# Tuning a helical minibinder against aspartate racemase

Target, an aspartate racemase from the Patescibacteria group (possibly one domain of it): MKTAGILGGFGPESTAKFQLEIVEIFRARKIKTRPPLLIWQTPVPLKIEKTLVLKSKGVSKFLPFLVKGAKRLEKGGANFIVIPCNSLHILINELRCSVKLPILSIIEETSGALGEKRISKIGVIGTEVLIESQLHQKCLRSHGIHPILPSKKNQDLINQSIGAILGNNNADWVKKILLQTAEEFLAQDVKDILLACTDLRPFFPEFLKIKIHDTLQILAVATAKEILNGKITTS

Starting binder, 79 residues: MSPEQQRLEAEKEALERVANGLRQEKFRKRYAWERIGGGNLSPAKRARKRRIEREIRELEVLERPVLAAIAAVKARMAQ

Predicted structure:
Amino acid sequence: MKTAGILGGFGPESTAKFQLEIVEIFRARKIKTRPPLLIWQTPVPLKIEKTLVLKSKGVSKFLPFLVKGAKRLEKGGANFIVIPCNSLHILINELRCSVKLPILSIIEETSGALGEKRISKIGVIGTEVLIESQLHQKCLRSHGIHPILPSKKNQDLINQSIGAILGNNNADWVKKILLQTAEEFLAQDVKDILLACTDLRPFFPEFLKIKIHDTLQILAVATAKEILNGKITTS
Amino acid sequence: MSPEQQRLEAEKEALERVANGLRQEKFRKRYAWERIGGGNLSPAKRARKRRIEREIRELEVLERPVLAAIAAVKARMAQ
């Protein structure tokens, strides 16, 4: 088995959820060992985090933290790196040049998994900075999948929701914004949604006609598969 | 640290970034190659595996002079 290096802390709750999803995959597949994981929870300065979340700026300031964390995981005995955060993949090429360990990309793994499902078009929900980067859109297109984006109005509301979710009881209005966005996709005959923001999944209403694809869950499956050298036994 | 040693360190770091990039791309291609599987592959899948193998060899050709240059800089830094 390979040891996964989880370069986390973006946010720390999503990293904990990601770890637990890998454990559950091992349990559900009846793997006879626990997953070998090394986890670095990056101590992100809150000022840098707030600037990225609230102003869609300063992603480059994360690079030193990613490089230091990746090198820490490498020295600790990780065999590969995963980053359970969509927006920081803006830095993936620079990070790959700065470290020796291979890095699995949430962007690449997501498009690959969706391409295997023969999806022709998909609505994309994520932060403004992620959407503007074109990372998912370009990779989806390379797999023959047409990305559909929210309207500007709904994208602005989604961005506000992500900024406000931290530590308050705004569940009802966040759910309304996600419902409104899902209905906008349905009006375009879009029946699949790519949820490229882990903080939003708990607020997404249940729809009978729409399937939600969570990038964090997709990366967890890819990570478990890499730990097992490309084997996932049973089903 | 002397100006020459500072220049050699910067040259080594630049070359190491190129080497890291090539290694990452080789990993991504080996990863794709492994996920195609084995056994009774379709002609299209066999052709795709052979194409990936050629691309890896091309990356190895690019990698050799970079690794040699790194070794040369390290040898000069040790003098």

The binder's first helix lay across target residues E94 to S98, the loop running through L104, and a patch holding E108, E109, K225 and E226. All structures and outcomes here were computed, with each predicted complex scored at its interface; nothing was measured. Mutations are always in the binder.

## 1. Y31R + R35K

This mutant was superior to the start by the score and became the running best. Binder Y31 had touched target L104, E109 and E226, hydrogen-bonding to E109. R31 kept L104 and formed salt bridges with both glutamates. K35 also paired with E109, whereas R35 had sat near the like-charged target K225. Better charge matching probably helped, though neither mutation was tested alone.

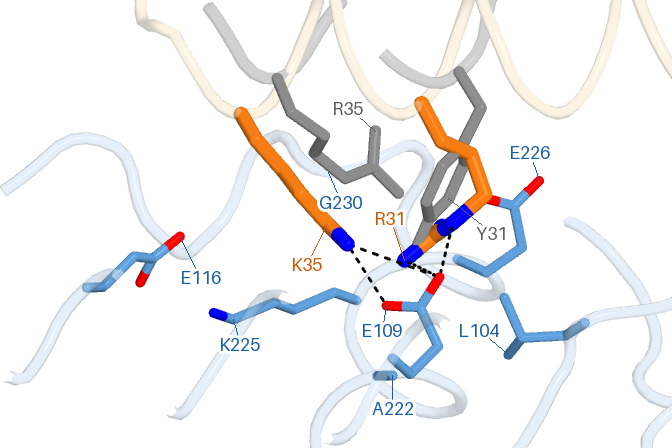
Y31R + R35K near target L104, E109, K225 and E226, with old side chains gray, new ones orange and target residues blue. These views use one predicted model apiece and draw its polar contacts as dashes; only those that persist from model to model count as bonds in the text.

## 2. K35R

Restoring arginine was predicted to boost binding, and it was carried forward. R35 kept the salt bridge to target E109 and added contact with G112. With R31 in place, arginine's longer reach apparently suited this spot.

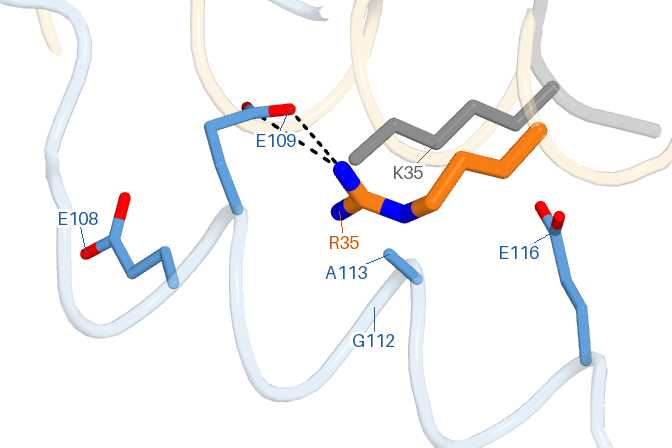
K35R beside target E109 and G112.

## 3. E16F + R23Y + Q24I

The mutant came out far behind in the prediction, with no reliable binding pose. Binder R23 had hydrogen-bonded to the backbone of target K100, and Q24 to R96 and the backbone of L101 and I103, while E16 only grazed C97. Isoleucine's side chain cannot make such bonds, a plausible but unisolated cause.

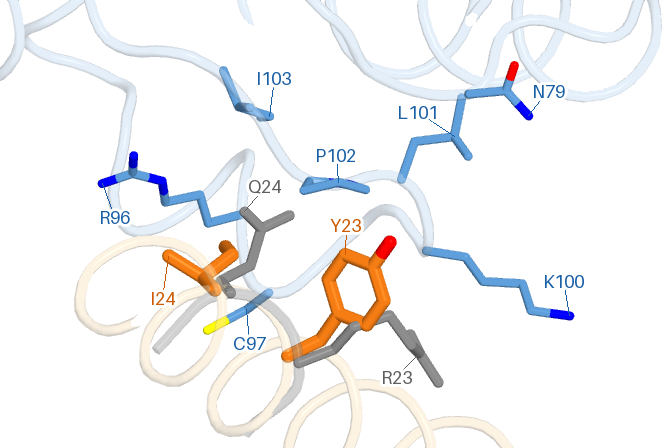
Q24I and R23Y overlaid on the earlier pose, near target R96 and K100 to I103.

## 4. Q24N + W33Y + R48E

The score was essentially level, so the running best stood. The shorter N24 still hydrogen-bonded to target R96 and the I103 backbone, trading the L101 backbone for that of R96. Either amide seemed workable here. Binder positions 33 and 48 had no steady target contact before or after.

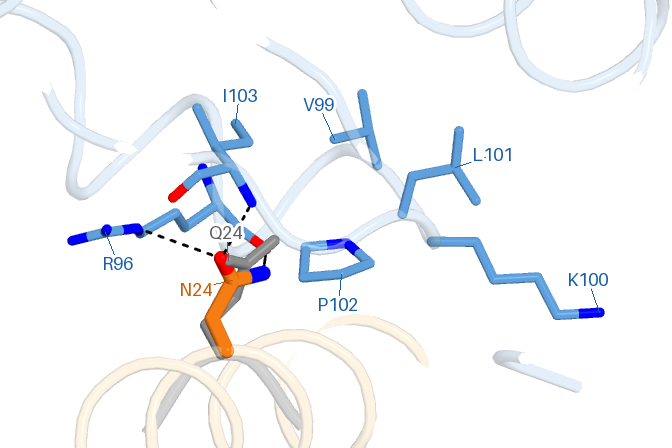
Q24N beside target R96, L101 and I103.

## 5. R31L + E34I + R35V

This set was far inferior by the score, and the model could not place it confidently. Hydrophobic side chains cannot replace the salt bridges from binder R31 and R35 to the target's acidic patch. That loss likely outweighed any relief from removing binder E34's negative charge near target E226.

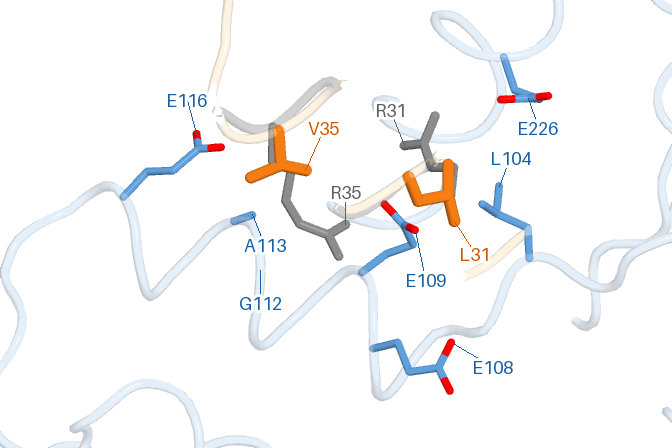
R31L and R35V overlaid on the earlier pose, facing target E109, G112 and E226.

## 6. I56M

Predicted binding hardly moved, and the mutation was not kept. Position 56, on the binder's second helix, made no steady target contact with either side chain.

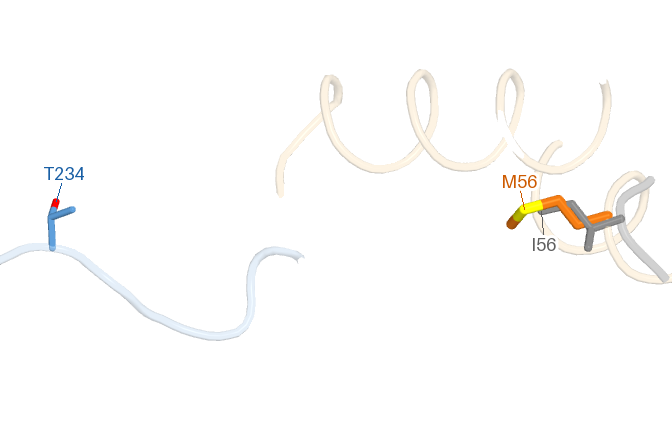
I56M with target T234.

## 7. E16Q

This mutant roughly tied with the running best, which stayed. Binder E16 had only brushed target C97. Q16 touched K100, as did binder N20, but these peripheral contacts brought no clear gain.

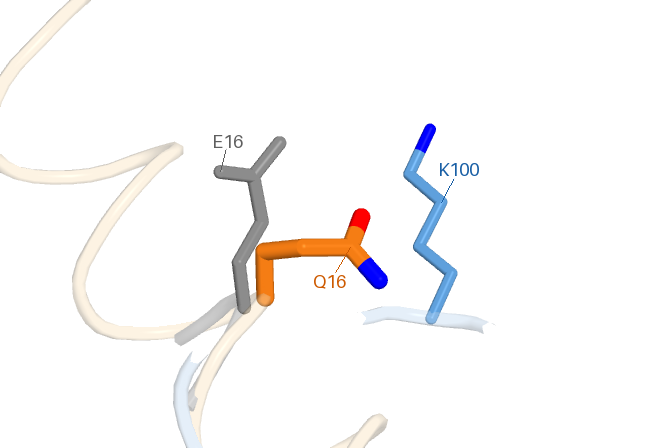
E16Q next to target K100.

## 8. R17E + F27M + R30K

These mutations were predicted to diminish binding sharply, leaving no dependable pose. R17E put a negative charge where the binder had paired with target E94. F27M removed the ring that rested against target P102, I103, L104 and E226. Either could have been costly, whereas binder R30 had no steady contact in that model.

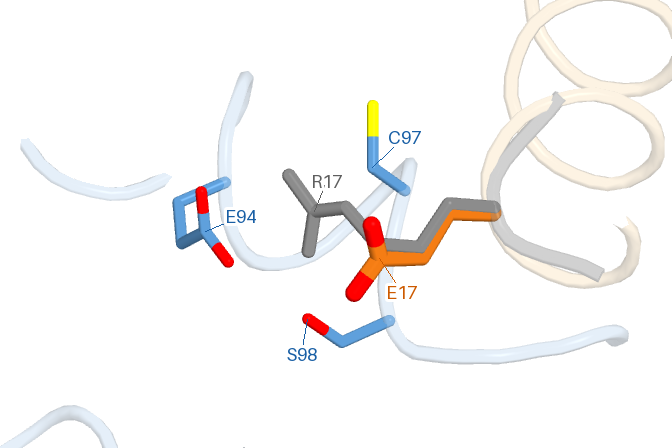
R17E overlaid on the earlier pose, near target E94, C97 and S98.

## 9. R17K + R31V

The pair fell far behind in the prediction and could not be docked with confidence. K17 preserved the charge that had paired with target E94, but V31 could offer none to E109 and E226. Position 31 is the likelier culprit, although lysine at 17 was never tested alone.

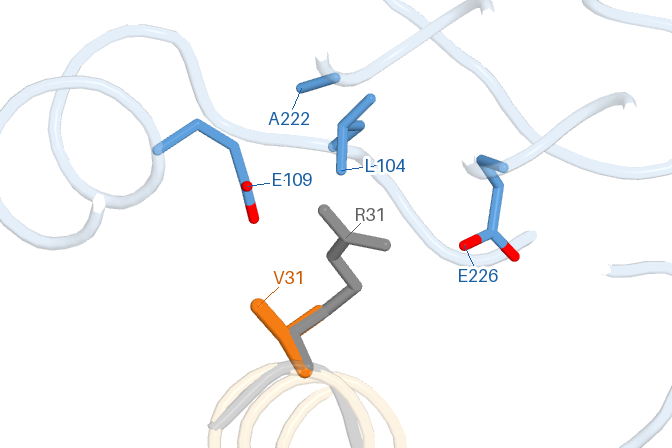
R31V overlaid on the earlier pose, near target L104, E109 and E226.

## 10. Q24S + R30M + R31K

By the score this mutant was far inferior, and its placement was uncertain. Serine may be too short to span target R96 and the loop backbone as binder Q24 had. Lysine lacks the broad guanidinium group with which R31 engaged E109 and E226. The effects, including that of R30M, cannot be separated.

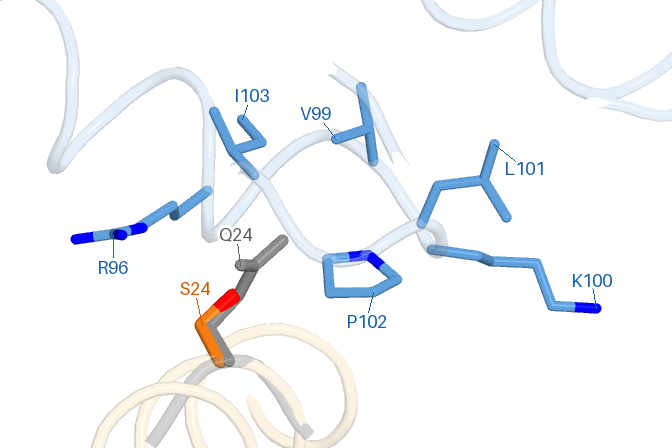
Q24S overlaid on the earlier pose, near target R96, L101 and I103.

## 11. F27V + I56R

Predicted binding was greatly diminished, and no trustworthy pose emerged. Valine probably could not cover target P102, I103 and L104 as binder F27 had. Position 56 had tolerated methionine, but arginine there might have disturbed the binder itself.

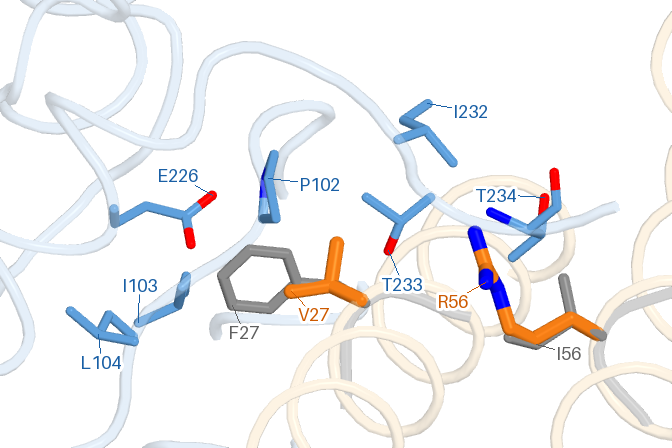
F27V and I56R overlaid on the earlier pose, with target P102 to L104 and I232 to T234.

## 12. R31K + E34Q + I56T

This mutant came out behind in the prediction and adopted a different pose. Binder K31 kept the salt bridge to target E109 but lost E226 and L104. Q34 now met I103 and L104, hydrogen-bonding to the latter's backbone, while T56 stayed clear of the target. The new contacts apparently did not make up for those lost.

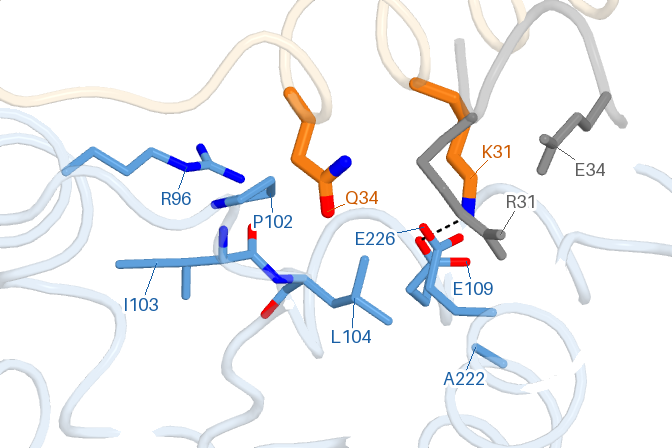
R31K and E34Q near target I103, L104, E109 and E226.

## 13. G21R + Q24N + R28E

The combination was superior by the score and became the running best. Binder R28 had paired with target E108 but sat against the like-charged R96. E28 formed a salt bridge with R96 instead, at the price of lying near E108 and E109. R21 reached target C97, where glycine had only skimmed R96, and N24 kept hydrogen bonds to R96 and the I103 backbone.

Since Q24N had appeared in a neutral mutant, the gain plausibly came from the charge reversal, from G21R (which should also favor the helix), or from both.

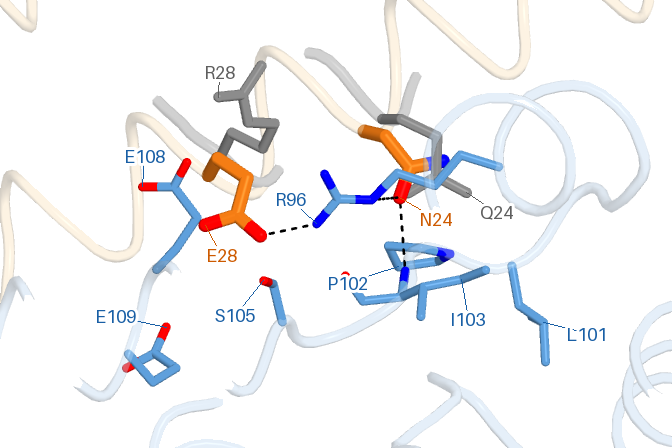
Q24N and R28E around target R96, I103, E108 and E109.

## 14. F27W + E28R

This pair landed far behind in the prediction. Binder W27 still covered target P102 to L104 but lost E226. R28 regained E108 and again faced R96 with a like charge. Earlier running bests had carried R28, so the bulkier ring may have contributed, but the contacts do not fully explain so large a drop.

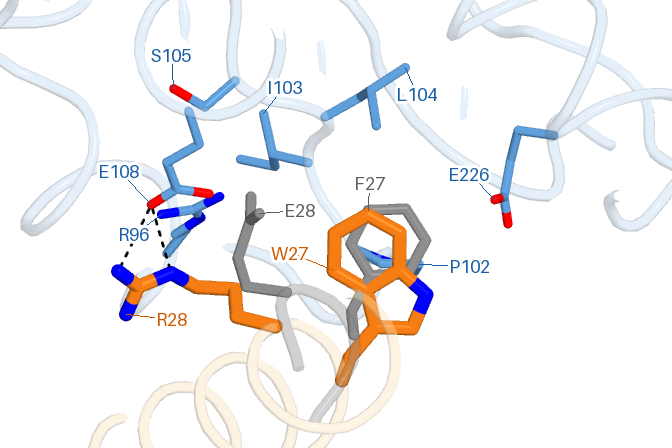
F27W and E28R near target R96, P102 to L104, E108 and E226.

## 15. R30L + R31L

The leucines were predicted to diminish binding severely, and the model settled on no convincing pose. In the running best, binder R30 and R31 both paired with target E226, and R31 also with E109. Leucine might suit the neighboring L104, but would leave those carboxylates without these partners.

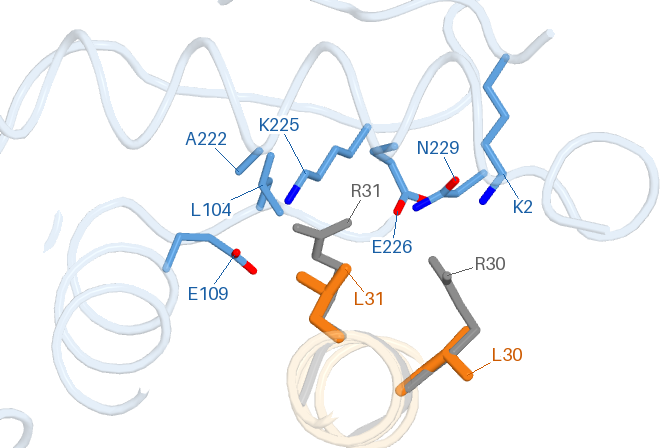
R30L and R31L overlaid on the earlier pose, near target L104, E109 and E226.

## What the predictions favor

The overall best was mutant 13, far superior to the start by the score and with a confidently predicted interface. Its net changes were G21R + Q24N + R28E + Y31R.

Final binder: MSPEQQRLEAEKEALERVANRLRNEKFEKRRAWERIGGGNLSPAKRARKRRIEREIRELEVLERPVLAAIAAVKARMAQ

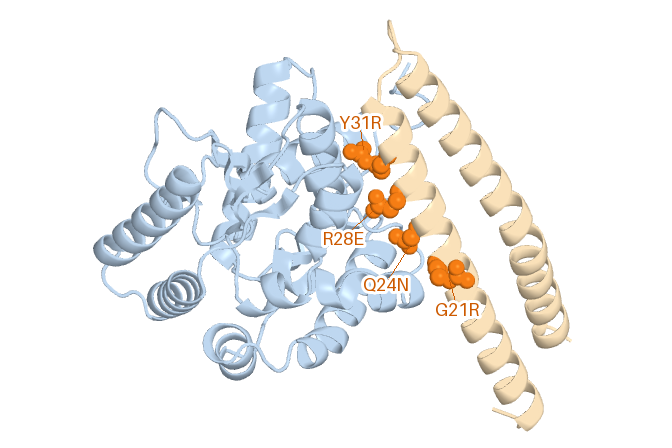
The final complex, target pale blue and binder pale orange, with side chains that differ from the start as orange spheres.

The predictions favor a binder whose first helix matches the target's charges locally. That means arginine at binder positions 31 and 35 for the E109/E226 patch, and R17 for target E94. Binder R30 reached E226 in only some models. E28 facing target R96 and R21 against C97 were favored together, without individual proof.

Along the target's loop, the models favor phenylalanine at binder position 27 over P102 to L104, and an amide at 24 to bond with R96 and exposed backbone. Binder N20 and R23 add further backbone hydrogen bonds.

Avoid aliphatic residues or lysine at 31, replacing F27, and losing the amide at 24. Every such mutant fared worse, though each carried other mutations too. E16Q and I56M, at or beyond the interface's edge, made little predicted difference.